The starting design was a 122-residue nanobody set against a mostly helical face of its target, a bacterial CdiI immunity protein domain-containing protein, of which the sequence may be one domain.

Target: MQENFKIHFPLTYQLLGAWFSDADYEDLSDQEIINEYKKVSKSERLASLIREMNIILQIKNIDKDYISKLSNVYFEGRNDLFQWLNELYTYLTED

Starting nanobody: EVQLVESGGRLVRTGGSLRLSCAASGFTFGIDAMGWFRQAPGKEREVVAAIFGEPDSTWHADSVKGRFTISRDNAKNTVYLQMNSLKPEDTAVYYCAAFVFSPRTLKLSTYWGQGTQVTVSS

Predicted starting complex, target first:
Amino acid sequence: MQENFKIHFPLTYQLLGAWFSDADYEDLSDQEIINEYKKVSKSERLASLIREMNIILQIKNIDKDYISKLSNVYFEGRNDLFQWLNELYTYLTED
Amino acid sequence: EVQLVESGGRLVRTGGSLRLSCAASGFTFGIDAMGWFRQAPGKEREVVAAIFGEPDSTWHADSVKGRFTISRDNAKNTVYLQMNSLKPEDTAVYYCAAFVFSPRTLKLSTYWGQGTQVTVSS
């Protein structure tokens, strides 16, 4: 499903691939990275990312190894992947 | 009133084929995604296939890839699941779901059908 992920979830693809894999953010926590993303994102873009994340968390049809390579984050199993994505979603939706 | 009504579930022999239908009505807003889920006795509900927005993009769980095909008929507001090469392990209640995102509230609403039983005998 790797080709379909970028097509269906382009903003999530960018968040994981560009923000979480960026060496300049290496010393930041996940919450700090999300906070920086929110600072530079227009409200429409943020709403679209939140839409993608809602769908992903409901359907759960993504490949753990694909996401691990995209984000440079290690996951022991699929439960760890979705727990992590749920944390990112929480940071995206909190104020 | 928003409704999803599944039909087409029945008893079928191993290797058989079956087509499920899900008719959607009462939606006055765009649907962001639709999917087929299944739940076998004693197991959690799992995604089988999904169909996304515009243009239609589809994907299928690995356990059904090559055997099941999701499709949509926008003129009839209906989503289908074509099931080929059925196995006893496919026995489950199959549910249609629709996912609607509100950019105003930033919340996803999920609408479920009542389910249709598929039983695959040896």
């Amino acid at each position: 499903m790797q080709e379909n992920f970028k097509i269906h979830f382009p903003l999530t693809y960018q968040l994981l691939g560009a923000w979480f894999s960026d060496a300049d953010y290496e010393d930041l926590s996940d919450q700090e990275i999300i906070n920086e993303y929110k600072k530079v994102s227009k409200s429409e873009r943020l709403a679209s990312l939140i839409r993608e994340m809602n769908i992903i968390l409901q359907i759960k049809n993504i490949d753990k190894d694909y996401i691990s390579k995209l984000s440079n984050v290690y996951f022991e199993g699929r439960n760890d992947l979705f727990q992590w994505l749920n944390e990112l979603y929480t940071y995206l939706t909190e104020d | 009133e928003v409704q999803l009504v599944e039909s087409g579930g029945r008893l079928v022999r191993t290797g058989g084929s079956l087509r499920l239908s899900c008719a959607a009505s009462g939606f006055t807003f765009g649907i962001d995604a639709m999917g087929w889920f299944r739940q076998a006795p004693g197991k959690e509900r799992e995604v089988v296939a999904a169909i996304f927005g515009e243009p239609d993009s589809t994907w299928h769980a690995d356990s059904v890839k090559g055997r099941f095909t999701i499709s949509r008929d926008n003129a009839k507001n209906t989503v289908y699941l074509q099931m080929n090469s059925l196995k006893p392990e496919d026995t489950a209640v199959y549910y249609c779901a629709a996912f609607v995102f509100s950019p105003r509230t930033l919340k996803l609403s999920t609408y479920w059908g009542q389910g249709t039983q598929v039983t695959v005998s040896s």

Every structure and change in binding described here was computed rather than measured. Residues are numbered sequentially along each chain, not by an antibody scheme.

The binder's CDR3 laid F99, F101, L106 and L108 along the target's helical stretch from A47 to I59. In CDR1, D32 formed a salt bridge with target R51. CDR2 met target M1, H8, F9 and N61 through F52, S57 and W59, while binder V47 and A50 rested against target I59. Each mutant was compared with the parent sequence, meaning the best design up to that point.

## Mutant 1: F52→I

In CDR2, F52 lay against target H8 and F9. The predicted verdict on F52→I was essentially unchanged binding, and the parent sequence stood. Isoleucine kept both contacts and reached target I59, suggesting that a branched hydrophobic side chain could stand in for the ring.

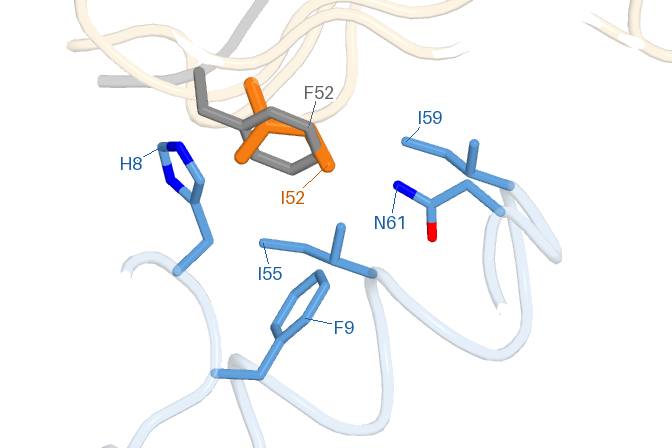
Binder F52→I, with the old side chain gray, the new one orange, and target H8, F9, I55, I59 and N61 blue. Throughout, dashed lines are the polar contacts of just the one model drawn; a bond that most other predictions lack is treated as absent in the text.

## Mutant 2: F99→L

F99 in CDR3 touched target Q58 and I59. The expected effect of F99→L was stronger binding, and the mutation was carried forward. Leucine held those contacts and added target I55, perhaps because it fitted between the two isoleucines more easily than a flat ring.

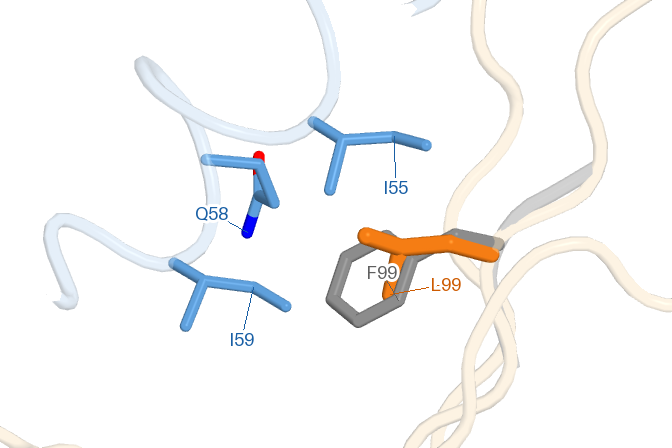
Binder F99→L beside target I55, Q58 and I59.

## Mutant 3: P103→Y

P103 in CDR3 made no lasting contact with the target. Modelled binding after P103→Y was stronger, so this mutant became the parent sequence. Tyrosine reached target A47 and R51, and binder F101 picked up target N54. The larger side chain probably covered helix surface that proline had left exposed.

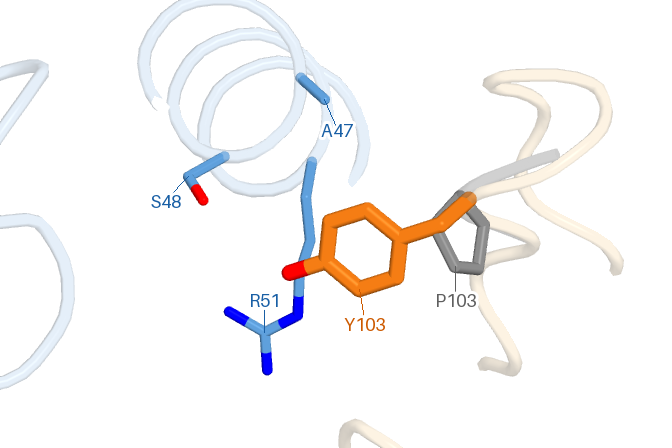
Binder P103→Y beside target A47, S48 and R51.

## Mutant 4: Y103→W

The binder's new Y103 rested on target A47 and R51. Y103→W was predicted to leave binding about the same, and tyrosine stayed. Tryptophan added target S48 to those contacts, but binder F101 lost target N54, so gain and loss may have cancelled.

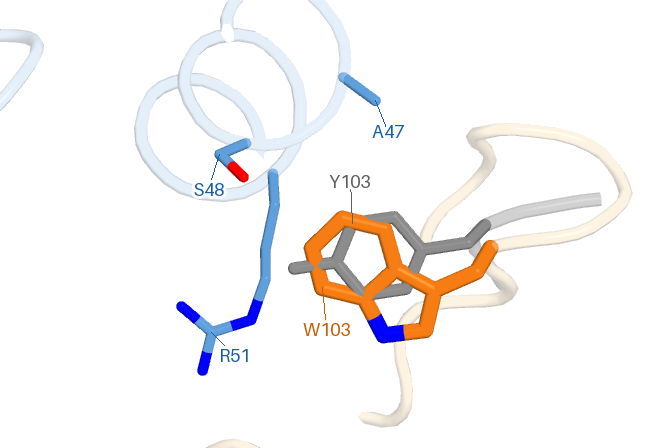
Binder Y103→W near target A47, S48 and R51.

## Mutant 5: F101→R

F101 in CDR3 sat against target I50, R51 and N54. When F101→R was evaluated for binding, the computed call was strongly unfavorable, and it was discarded. The mutant could not be placed reliably on the target, so no contacts explained the result. Plausibly, a positive charge was a poor replacement for a hydrophobic ring beside target R51.

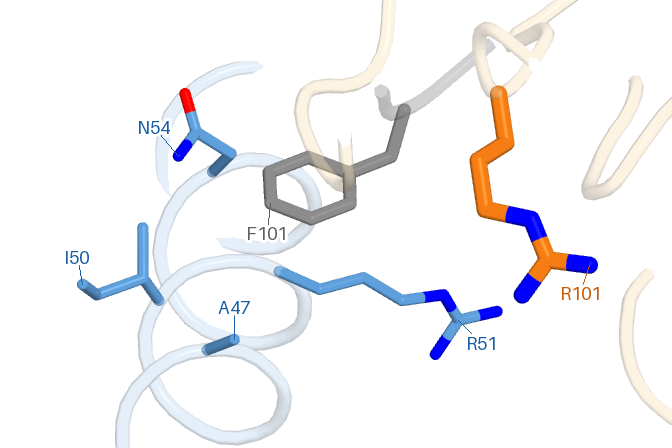
Binder F101→R, laid onto the parent's pose, with target A47, I50, R51 and N54.

## Mutant 6: L106→W

L106 in CDR3 touched target A47 and I50. With L106→W in the binder, the complex was expected to be less stable, and leucine was retained. Tryptophan kept both neighbors and added target L46, so the contacts alone did not explain the decline. Its bulk may have been awkward to accommodate.

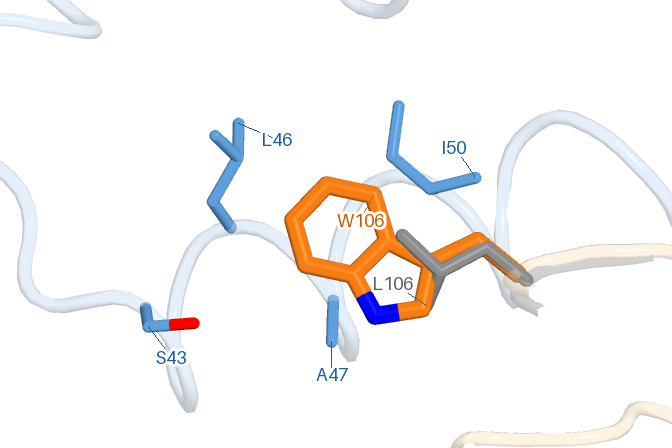
Binder L106→W beside target S43, L46, A47 and I50.

## Mutant 7: Y103→F

Y103→F removed the hydroxyl from the CDR3 ring lying on target A47 and R51. The computed verdict was much the same binding, and the parent sequence was kept. Phenylalanine touched the same residues, implying that the hydroxyl contributed little.

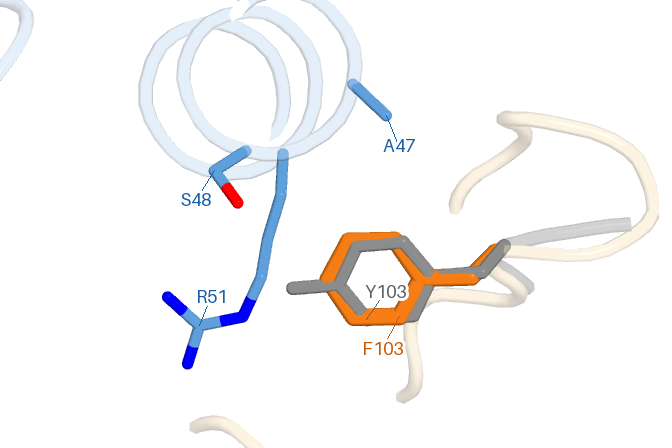
Binder Y103→F with target A47, S48 and R51.

## Mutant 8: F101→Q

F101→Q put a polar amide where the binder's ring had met target I50, R51 and N54. The predicted effect was much weaker binding, and phenylalanine stayed.

Glutamine hydrogen-bonded to target N54 and the backbone of target R51, and the backbone of binder L106 also bonded to N54. However, position 101 lost target I50, binder D32 no longer nestled against target R51, and binder Y103 lost target A47. The new hydrogen bonds apparently could not repay the lost packing, since polar groups must give up bonds to water before making them.

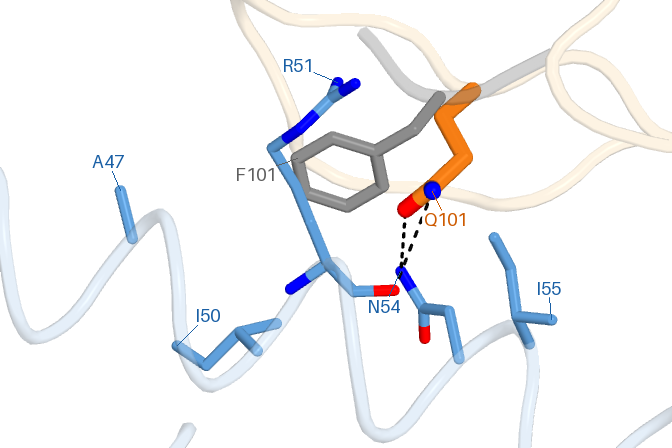
Binder F101→Q with target A47, I50, R51, N54 and I55.

## Mutant 9: Y103→R

Y103→R brought a positive charge to the CDR3 position covering target A47 and R51. Predicted binding afterward was about the same, and the mutation was not adopted. Arginine instead leaned on target S48 and hydrogen-bonded to it, which may have offset the lost ring contacts and the like charge of nearby target R51.

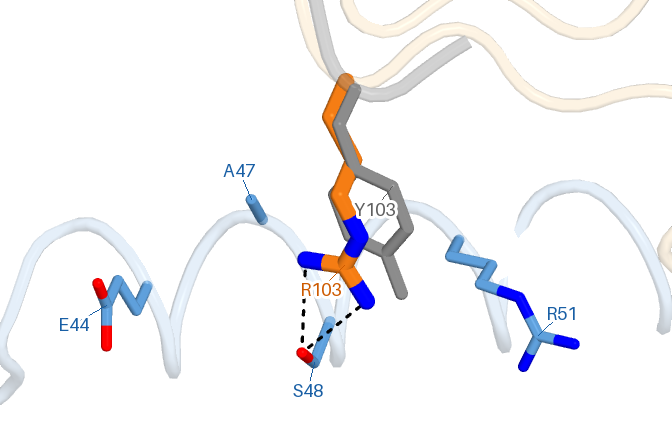
Binder Y103→R near target E44, A47, S48 and R51.

## Mutant 10: Y103→S

Y103→S replaced the binder's ring over target A47 and R51 with a small polar group. It was predicted to weaken binding and was set aside. Serine had no persistent partner on the target and, like the original proline, was probably too short to span the gap.

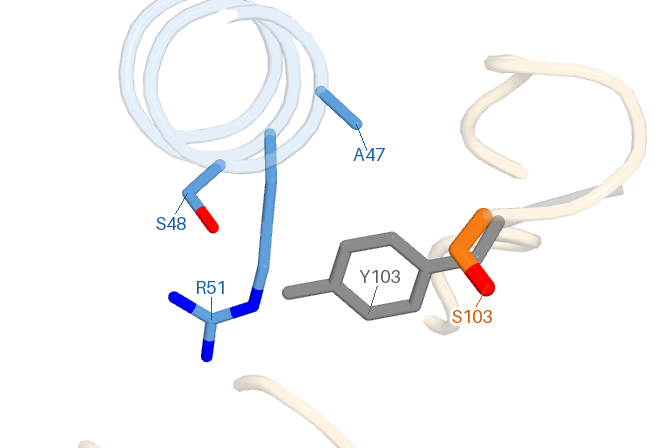
Binder Y103→S with target A47, S48 and R51.

## Mutant 11: A33→V

A33 in CDR1 only grazed target I59. A33→V was assessed for binding, and the computed call was favorable, so valine entered the parent sequence. It settled against target I55, while binder L99 lost target I55 and I59 and binder F101 lost target N54. Valine may have filled the space beside I55 well enough to outweigh those losses, though the contacts did not settle the question.

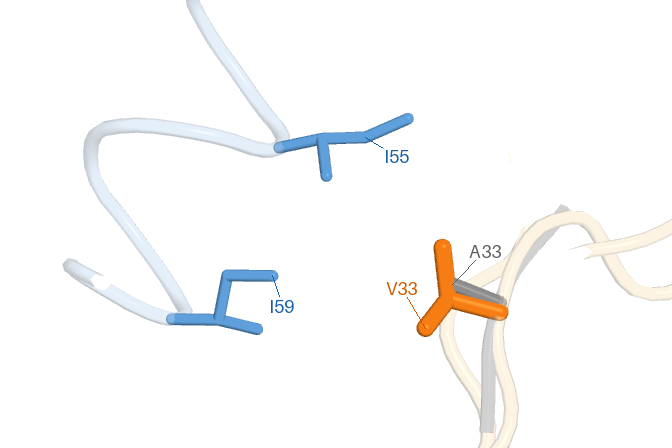
Binder A33→V beside target I55 and I59.

## Mutant 12: S109→T

S109 in CDR3 had no regular contact with the target. Once the binder acquired S109→T, the modelled complex was about as stable as before, and serine was kept. Threonine did not engage the target either, so its extra methyl presumably had nothing to bury against.

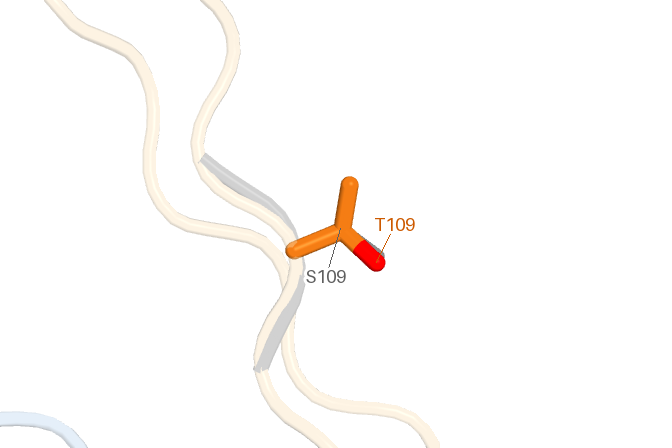
Binder S109→T, with no target residue close enough to draw.

## Mutant 13: T58→N

T58 in CDR2 hydrogen-bonded through its backbone to target N4. The predicted verdict on T58→N was no real change in binding, and threonine remained. Asparagine merely brushed target N4 and H8, which suggested that the backbone bond was not a major anchor.

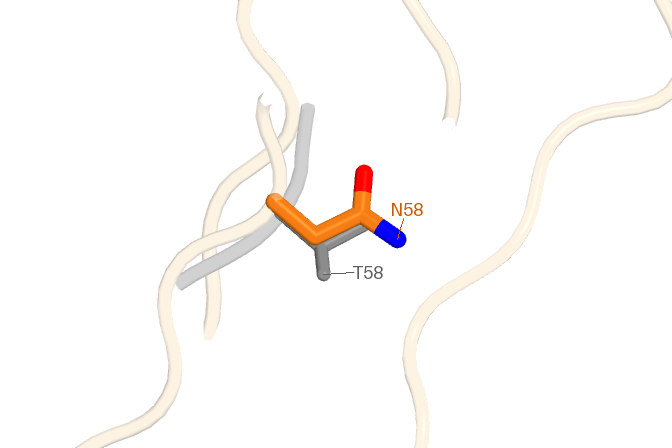
Binder T58→N, with no target residue drawn.

## Mutant 14: Y103→F alongside V33

Y103→F came up again, now in a parent sequence carrying V33, where tyrosine still lay on target A47 and R51. The expected effect was binding neither much stronger nor much weaker, and tyrosine stayed. Phenylalanine preserved both contacts, while binder W59 lost a hydrogen bond to the backbone of target N61 at little apparent cost. Again the hydroxyl seemed dispensable.

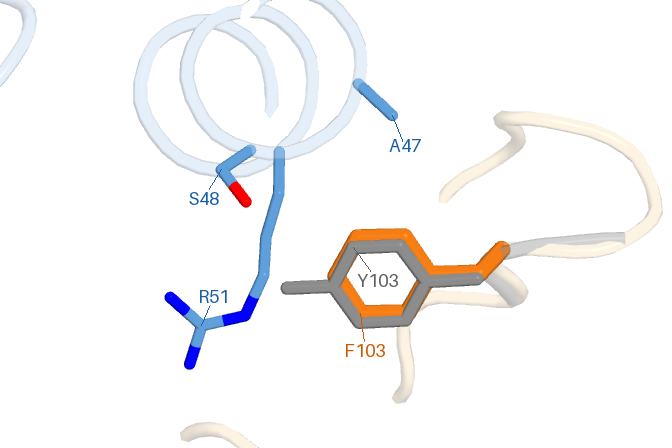
Binder Y103→F beside target A47, S48 and R51.

## Mutant 15: Y103→N

Y103→N exchanged the same CDR3 ring, on target A47 and R51, for a short amide. Computed binding after the mutation was weaker, and the parent sequence stood. Asparagine held no stable contact, and binder F52 lost a contact it had by then acquired with target I59. As with serine, insufficient reach was the likely cause.

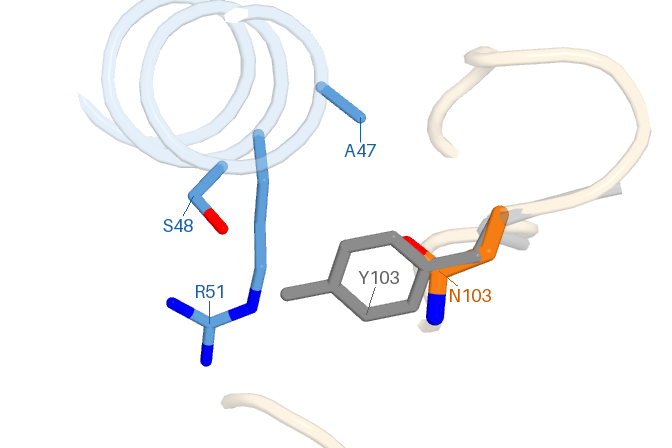
Binder Y103→N with target A47, S48 and R51.

## Mutant 16: S102→N

S102 lay between two contacting CDR3 residues without itself engaging the target. S102→N was predicted to leave binding roughly unchanged and was not carried forward. Asparagine found no partner either. Binder F52 again lost target I59, suggesting that this loss alone had not caused the previous mutant's decline.

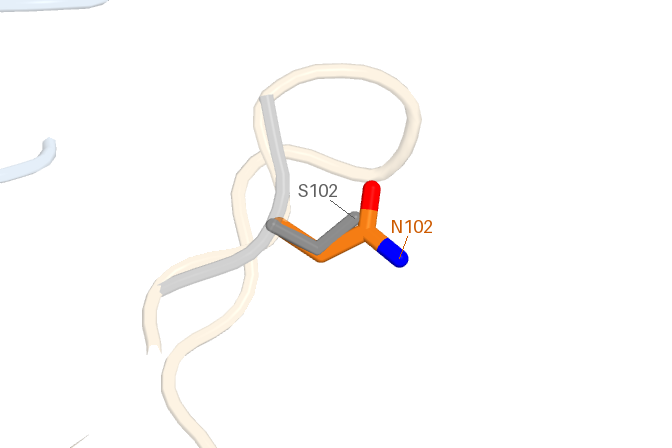
Binder S102→N, with no target residue near enough to show.

## Mutant 17: F52→R

In the parent sequence, F52 of CDR2 now touched target H8, F9 and I59. On evaluation of F52→R, the call for predicted binding was strongly unfavorable, and the ring was retained.

Arginine stayed against target H8 and hydrogen-bonded to its backbone, but gave up F9 and I59 and came close to the positive target R51. Binder W59 also lost its bond to the target N61 backbone, and binder L108 lost target I55. Charge repulsion probably compounded the loss of hydrophobic contact.

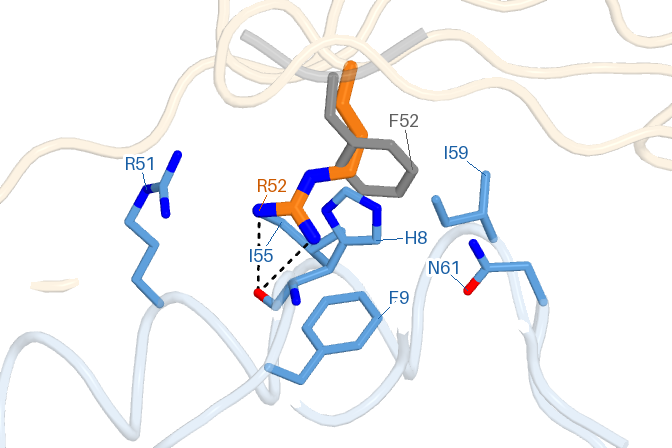
Binder F52→R with target H8, F9, R51, I55, I59 and N61.

## Mutant 18: G30→S

G30 in CDR1 had no consistent partner on the target. With G30→S, the complex was expected to be about as stable as before, and glycine stayed. Serine likewise stood clear, as would fit a position outside the interface.

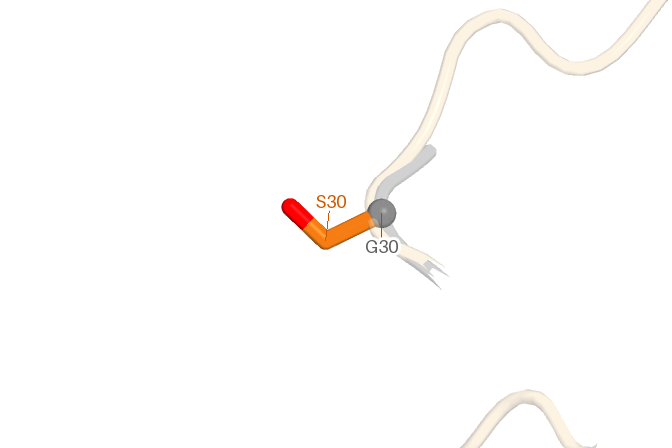
Binder G30→S, with no target residue within drawing range.

## Mutant 19: F52→S

F52→S removed the CDR2 ring that met target H8, F9 and I59. The predicted verdict was reduced binding, and the mutation was dropped. Serine kept no dependable contact with the target. Taken with isoleucine and arginine, this suggested that the site needed hydrophobic bulk, and that leaving it empty cost less than placing a positive charge there.

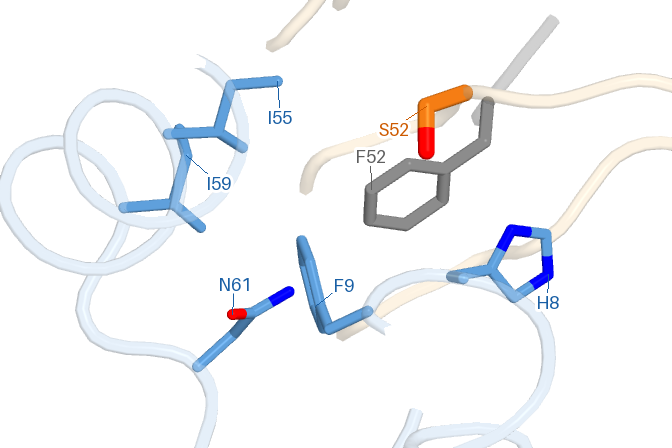
Binder F52→S with target H8, F9, I55, I59 and N61.

## The final design and the target's preferences

The best design carried A33→V, F99→L and P103→Y. It was predicted to bind far better than the starting nanobody, and its interface was modelled with confidence.

Final nanobody: EVQLVESGGRLVRTGGSLRLSCAASGFTFGIDVMGWFRQAPGKEREVVAAIFGEPDSTWHADSVKGRFTISRDNAKNTVYLQMNSLKPEDTAVYYCAALVFSYRTLKLSTYWGQGTQVTVSS

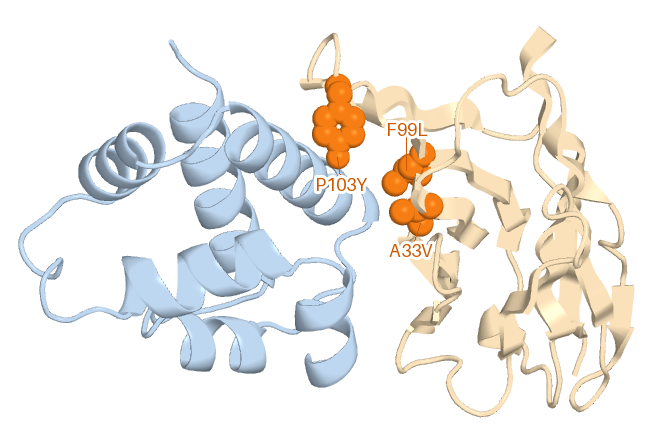
The whole final complex, with the target pale blue, the binder pale orange, and side chains that differ from the start as orange spheres.

The predictions favored a largely hydrophobic cover over the target's helical stretch from A47 to I59. At one end, binder F101, Y103 and L106 covered target A47, I50 and R51, beside the salt bridge from binder D32. Further along, binder V33, L99, L108 and T110 shared target N54, I55 and Q58, and framework F37 and V47 met target I59. Binder F52 linked I59 to target H8 and F9, while binder S57, T58 and W59 hydrogen-bonded to target H8, N4 and N61, respectively.

On the binder, the favored side chains were phenylalanine at 101, phenylalanine or isoleucine at 52, valine over alanine at 33, and leucine over the aromatics tried at 99 and 106. Position 103 seemed to need reach more than a particular chemistry, since tyrosine, phenylalanine, tryptophan and arginine served about equally. The mutations tried at 30, 58, 102 and 109 made little difference.

The predictions disfavored short side chains at binder positions 52 and 103, and tryptophan at 106. Above all, they disfavored arginine at 52 or 101 and glutamine at 101, even where the exchange offered new hydrogen bonds in place of hydrophobic contact.